# Exploring a minibinder against fructosamine kinase FrlD

The target is fructosamine kinase FrlD from Enterobacterales.

Target sequence: MKTLITLGDNCVDVYPALNKAFSGGNAVNVAVYCTRYHLRPAYIGWVGDDEYGRQLRREMAAQGIDISHVHTKPGVTAQTFVTLRGNDRVLGQYIEGVMADFVAHRSGR

Starting binder: GPPKDPDKHVVIRIDDSDRLNKSKKERRKIRVKLAKRILKELRKQGLKPSVDDEMSIIWVPSKYTKEVMKILDKLVQ

A model of the two together, with the target as the first chain:
Amino acid sequence: MKTLITLGDNCVDVYPALNKAFSGGNAVNVAVYCTRYHLRPAYIGWVGDDEYGRQLRREMAAQGIDISHVHTKPGVTAQTFVTLRGNDRVLGQYIEGVMADFVAHRSGR
Amino acid sequence: GPPKDPDKHVVIRIDDSDRLNKSKKERRKIRVKLAKRILKELRKQGLKPSVDDEMSIIWVPSKYTKEVMKILDKLVQ
């Protein structure tokens, strides 16, 4: 079985009209698809020390993603606000939260 | 490019952030910068990485999977 490690975004997608939020982010979504094809994914990234961070950890783990290298940092989990227009999702405001300091933005240290 | 024997390699996929309010060119620069940092550490430890032309996928022989995870964990902490 091949190991796939992904790095990149995570976030919750917040649907204010439904008063609900769901796991998202491109790197997380790729890892979820990999579990369906019998790959062994791990996701490496940061979540906040808030309920959305706990939700992301729970939902990734429930999908079979190795989250042992996901780090919790003080602050808010990244969030995208989503509006529904028929069958389409329209992405609105993005709150980067703890992802703002993720390794891609820390040069040289 | 990809290794001759890709099934014997761990795969590291580095995604652009499509959620940042930045141009495609700037998002690619961020991805490439991270990929280069990962490659530098992997090469420094002699783990024999391969990388695609877009600097979005890195392959490392599977026997080094634990070392890869330690490097990535240290880089992101």

Every structure and binding effect described here is predicted by computer, not measured.

## Aspartate 7 to tryptophan

The binder's Asp7, in a loop, forms a salt bridge with target Lys2. Is a mutant with tryptophan here a stronger or weaker binder than the starting design?

Neither: it is predicted to be about on par, so the start remains the running best. Trp7 finds no lasting contact, which suggests the salt bridge contributes little.

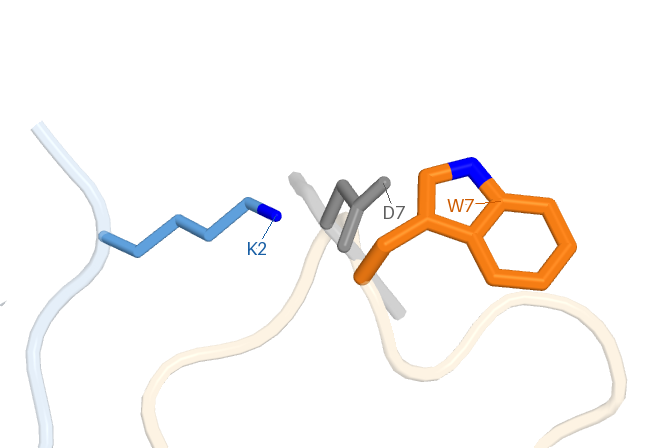
Aspartate 7 to tryptophan beside target Lys2, with the old side chain gray, the new one orange and the target blue. These views use one predicted model apiece and draw its polar contacts as dashes; some don't hold up in repeat predictions, and the text doesn't count them.

## Aspartate 73 to threonine, valine 76 to arginine

In the binder's second helix, Asp73 hydrogen-bonds to target His69 and His71, while Val76 rests against target Ile44 and Phe102. Should threonine and arginine here be avoided?

As a pair, yes: predicted binding drops. Thr73 loses the bond to His71, although Arg76 adds contact with target Leu7. The lost bond or a charge among nonpolar residues could be responsible.

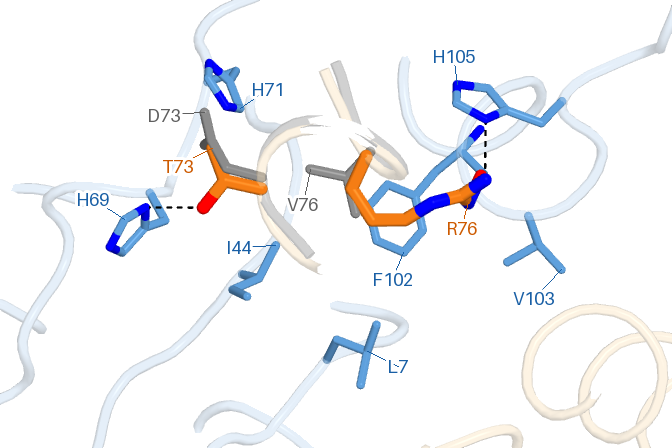
Aspartate 73 to threonine and valine 76 to arginine, near target Leu7, Ile44, His69, His71 and Phe102.

## Arginine 13 to glutamate, aspartate 16 to serine

Arg13, on the binder's first strand, pairs its backbone with target Ile5 and Leu7 and touches target Val30. Binder Asp16 grazes target Asn26. Is the effect of these edits on affinity positive, negative or null?

Null, as computed, and neither is kept. Glu13 loses Val30, and Ser16 only brushes target Asp9. The backbone pairing survives, which probably explains the tolerance of a charge reversal.

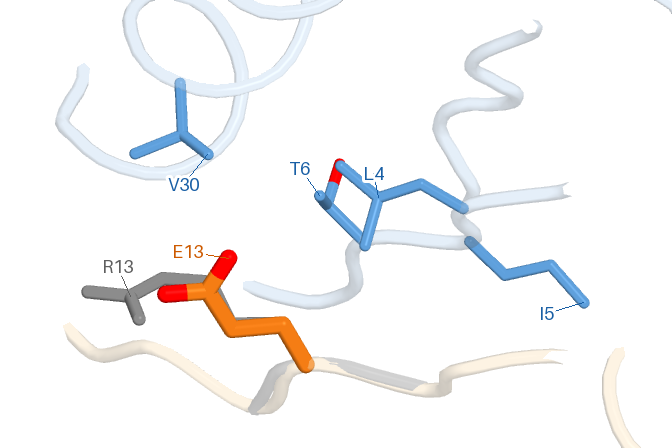
Arginine 13 to glutamate, with target Leu4, Ile5, Thr6 and Val30.

## Methionine 69 to histidine, aspartate 73 to serine

Binder Met69 lies against target Ile5 and His69, one helical turn from binder Asp73 and its bonds to the target histidines. If the running best acquires both edits, which way does binding move?

Probably nowhere; the prediction stays flat, and the pair is set aside. Both new residues keep the old partners, suggesting that position 73 can do its hydrogen bonding without a charge.

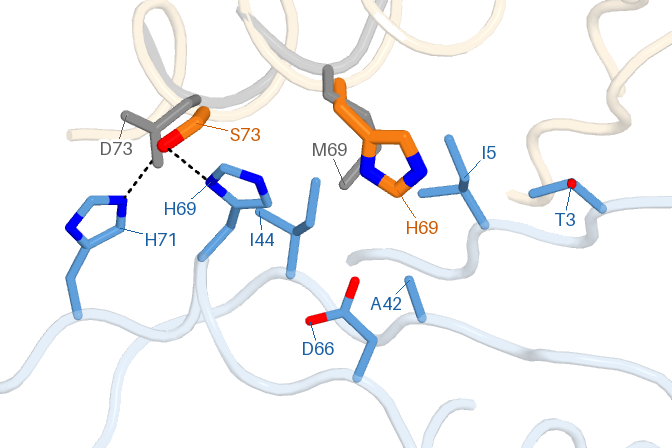
Methionine 69 to histidine and aspartate 73 to serine, near target Ile5, His69 and His71.

## Valine 10 to histidine

Val10, on the binder's first strand, touches target Thr3 and Ile5. If histidine here is the only difference from the running best, does binding remain the same?

No, it is predicted to increase, and this mutant becomes the running best. His10 leaves Ile5, lies against target Lys2 and Thr3, and hydrogen-bonds to the Thr3 backbone. That added bond may secure the end of the paired strands.

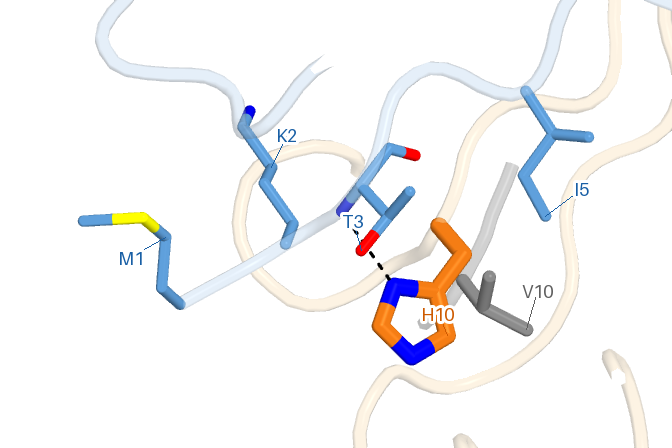
Valine 10 to histidine, with target Met1, Lys2, Thr3 and Ile5.

## Arginine 19 to methionine, leucine 20 to lysine

In a binder loop, Arg19 now forms salt bridges with target Asp9 and Glu96, and Leu20 touches target Leu91. Is this double mutant stronger or weaker than the running best?

Neither, by prediction, so it is not kept. Met19 trades the salt bridges for contact with target Val103, and Lys20 meets target Tyr94. The loop seems able to change partners at little cost.

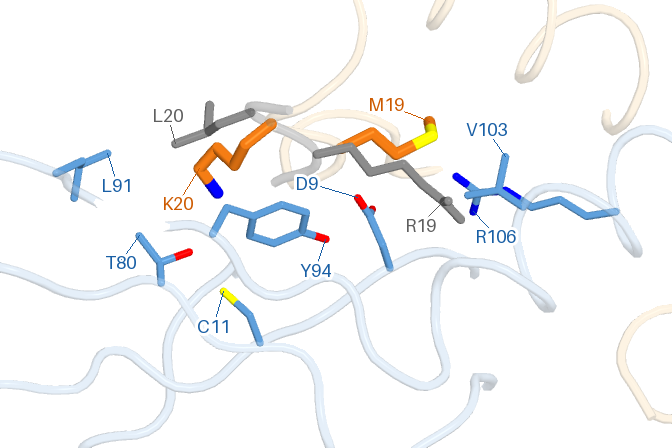
Arginine 19 to methionine and leucine 20 to lysine, near target Asp9, Leu91, Tyr94 and Val103.

## Valine 11 to glutamate, methionine 69 to phenylalanine

Binder Val11 pairs its backbone with target Thr3 and Ile5 and touches target Leu4; binder Met69 contacts target Ile5 and His69. Should these edits be avoided?

No, they boost predicted binding, and both join the running best. Glu11 keeps the pairing and adds a salt bridge to target Lys2. Phe69 keeps methionine's partners and also reaches target Ala42 and Ile44. Complementary charge, fuller nonpolar packing or both could explain the gain.

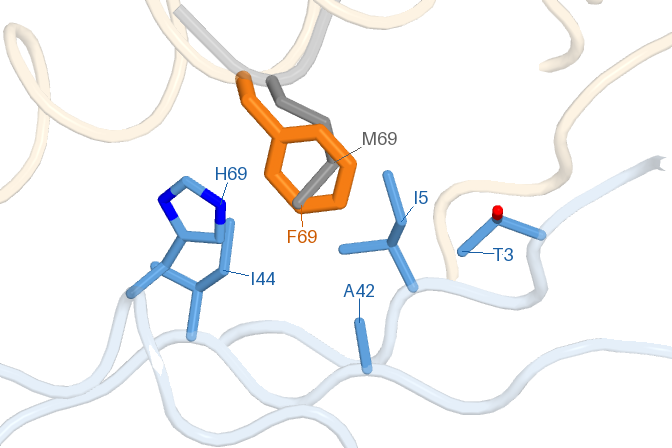
Methionine 69 to phenylalanine, with target Ile5, Ala42, Ile44 and His69.

## Aspartate 16 to phenylalanine, leucine 75 to isoleucine

The binder's loop residue Asp16 hardly reaches target Asp9, and its helical Leu75 only skims target Val103 and Arg106. Is the combined effect on affinity positive, negative or null?

Positive in the prediction, and both edits are carried forward. Phe16 settles against target Phe102 and Val103, while the Ile75 backbone hydrogen-bonds to Arg106. Replacing a nearly idle carboxylate with a ring that covers nonpolar surface plausibly helps, though this mutant alone cannot divide the credit.

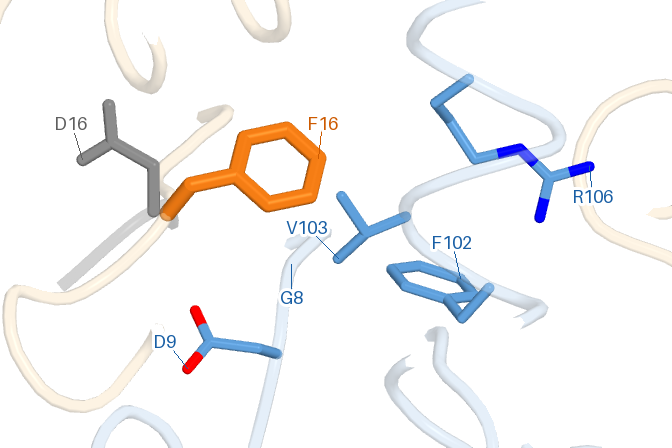
Aspartate 16 to phenylalanine, with target Asp9, Phe102 and Val103.

## Phenylalanine 16 to tyrosine

Binder Phe16 rests on target Phe102 and Val103. Supposing the running best takes tyrosine instead, where does binding go?

Downward, according to the prediction, so Phe16 stays. Tyr16 contacts target Gly8 and His105 instead, and binder Leu20 and Lys22 also lose Val103. The polar hydroxyl may suit the nonpolar patch poorly, displacing the ring.

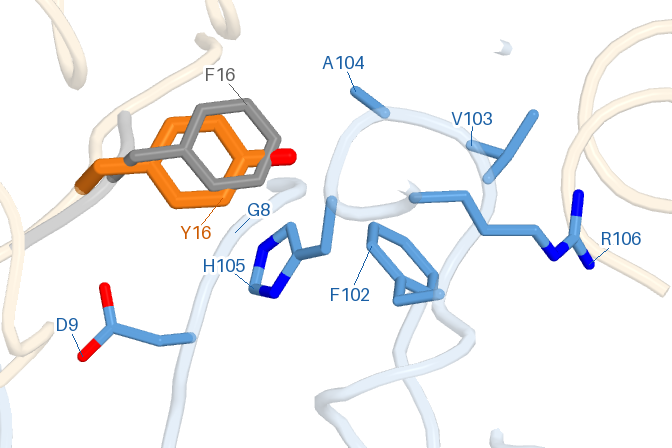
Phenylalanine 16 to tyrosine, with target Gly8, Phe102, Val103 and His105.

## Phenylalanine 16 to serine

This mutant replaces the same binder ring, seated on target Phe102 and Val103, with a small polar side chain. With serine as the only difference, does binding hold steady?

No, it is expected to decrease, and Phe16 stays again. Ser16 makes no persistent target contact. Together with the tyrosine result, this suggests that phenylalanine's nonpolar packing matters in its own right.

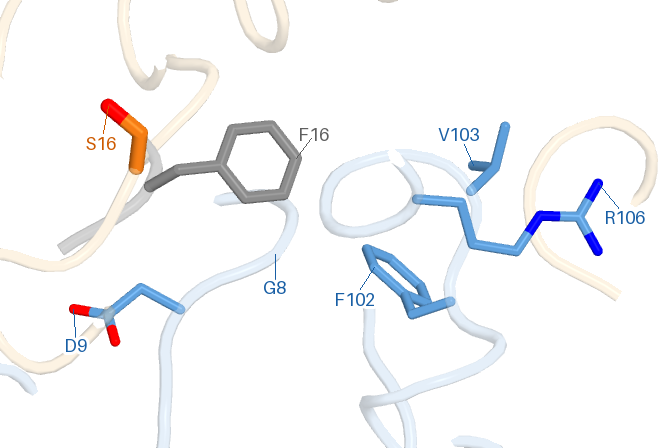
Phenylalanine 16 to serine, with target Asp9, Phe102 and Val103.

## Phenylalanine 69 to serine, valine 76 to tryptophan

Binder Phe69 covers target Ile5, Ala42, Ile44 and His69, while binder Val76 touches target Leu7 and Ile44. Does this mutant bind more strongly or more weakly than the running best?

More weakly, as modelled, and it is dropped. Ser69 retains only a faint touch on His69, while Trp76 adds target Phe102. Losing the ring's packing is a likely cause, though tryptophan's bulk may contribute.

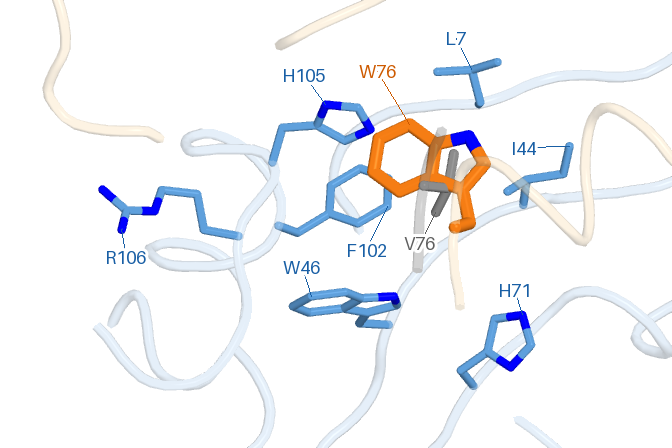
Valine 76 to tryptophan, with target Leu7, Ile44, Trp46 and Phe102.

## Isoleucine 30 to leucine

Ile30, in the binder's first helix, leans on target Arg106 and Ser107. Should leucine be avoided here?

Not necessarily; it is predicted to be neutral, and Ile30 remains. Leu30 keeps Ser107 and exchanges Arg106 for target Val103, apparently an even trade between similar nonpolar side chains.

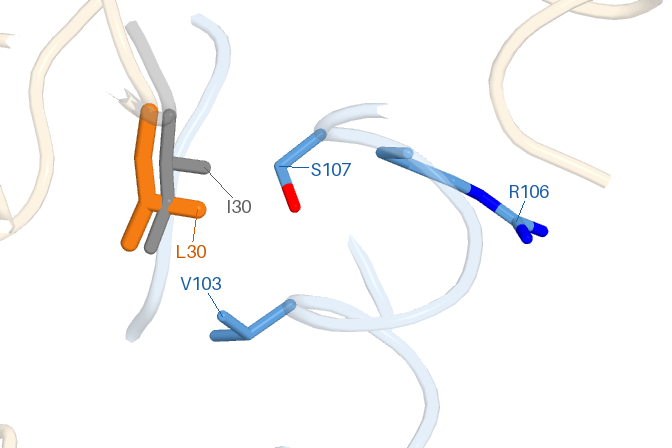
Isoleucine 30 to leucine, with target Val103, Arg106 and Ser107.

## Isoleucine 75 to glutamine

Binder Ile75 hydrogen-bonds through its backbone to target Arg106. Is glutamine's effect on affinity positive, negative or null?

The computed effect is null, and Ile75 stays. Gln75 makes the same backbone bond, so the side chain probably matters little to the interface.

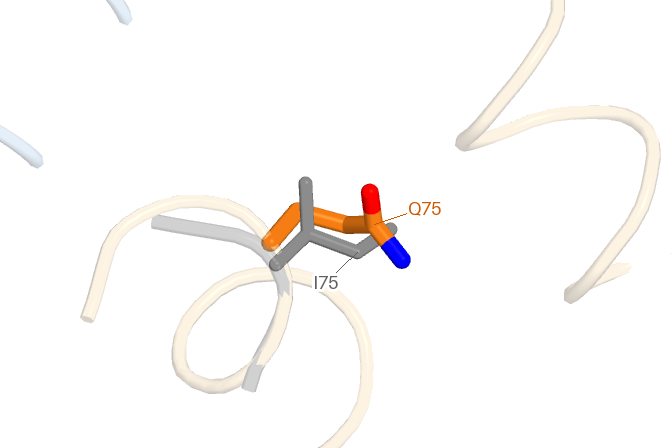
Isoleucine 75 to glutamine, with no target residue near enough to draw.

## Arginine 19 to lysine

Binder Arg19 now touches target Cys11 and Thr80, forms a salt bridge with target Asp13, and sits near the like charge of target Arg89. If it becomes lysine, which way does binding move?

Probably nowhere: predicted binding is level, and Arg19 is retained. Lys19 keeps Cys11 and the salt bridge. Losing Thr80 may be offset by less repulsion from Arg89.

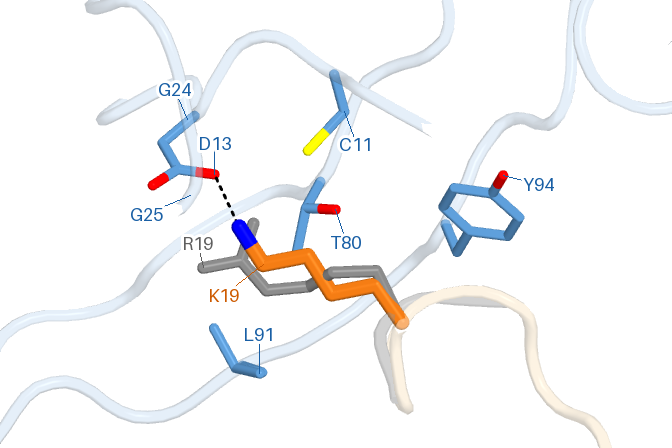
Arginine 19 to lysine, with target Cys11, Asp13 and Thr80.

## Aspartate 7 to glutamate, serine 17 to lysine

In the binder's loops, Asp7 now only grazes target Lys2, while Ser17 hydrogen-bonds to target Asp9 through both side chain and backbone. With just these two edits, does binding remain the same?

No, it is predicted to decrease, so neither is kept. Glu7 stays marginal, while Lys17 lies against Asp9 without the side-chain bond or a salt bridge. Since position 7 tolerates tryptophan, position 17 is the likelier cause.

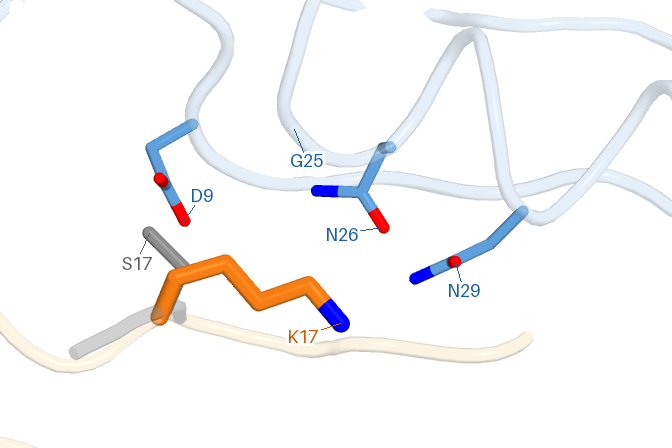
Serine 17 to lysine, with target Asp9, Gly25, Asn26 and Asn29.

## Glutamate 11 to tyrosine, isoleucine 12 to lysine

Binder Glu11 pairs with the target strand and forms a salt bridge with target Lys2, while binder Ile12 sits against target Ile5. Is this mutant stronger or weaker than the running best?

Far weaker, the prediction says, and it is discarded. The binder adopts a different pose, in which neither new residue holds a target contact. Losing the salt bridge and placing a charge against nonpolar Ile5 may undo the strand pairing, but the two effects cannot be separated.

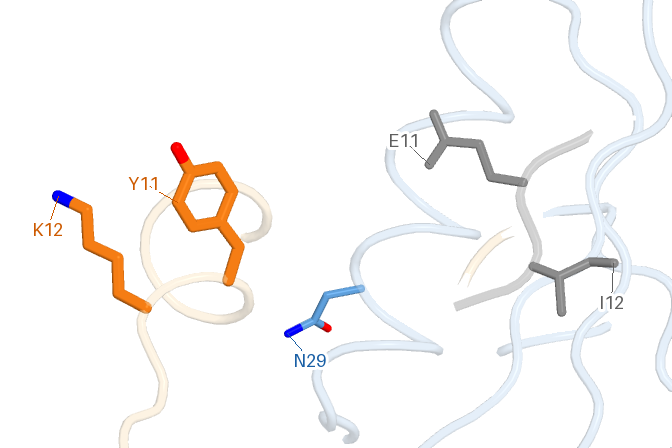
Glutamate 11 to tyrosine and isoleucine 12 to lysine, with the old binder overlaid on the new pose and target Asn29 drawn.

## What does this target want from a binder?

The best design overall combines valine 10 to histidine, valine 11 to glutamate, aspartate 16 to phenylalanine, methionine 69 to phenylalanine and leucine 75 to isoleucine. It is predicted to bind far better than the start, with a confidently modelled interface.

Final binder: GPPKDPDKHHEIRIDFSDRLNKSKKERRKIRVKLAKRILKELRKQGLKPSVDDEMSIIWVPSKYTKEVFKILDKIVQ

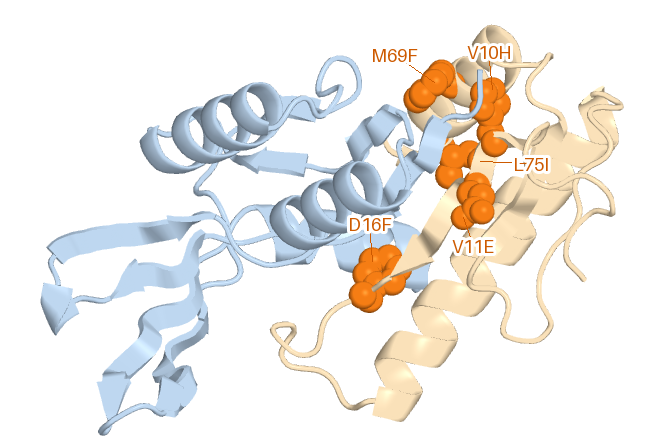
The final complex, with the target pale blue, the binder pale orange and side chains that differ from the start as orange spheres.

The predictions favor a binder strand whose backbone at positions 11, 13 and 15 pairs with target Thr3, Ile5 and Leu7. Histidine at 10 adds a hydrogen bond there. Glutamate at 11, facing target Lys2, and a nonpolar residue at 12 also appear suitable, though neither position is tested alone.

They also favor nonpolar packing around that strand. The clearest case is phenylalanine at binder position 16, against target Phe102 and Val103, where tyrosine and serine both fall short. Paired edits point to phenylalanine at binder position 69 and a compact nonpolar residue at 76, both against target Ile44. Small hydrogen-bonding side chains seem to suit binder position 17, facing target Asp9, and position 73, facing target His69 and His71.

Binder positions 7, 13, 19, 20, 30 and 75 each accept a substitution with little predicted change. The predictions mainly argue against giving up either phenylalanine, replacing Glu11 and Ile12 together with tyrosine and lysine, and, less certainly, placing long positive side chains at 17 or 76.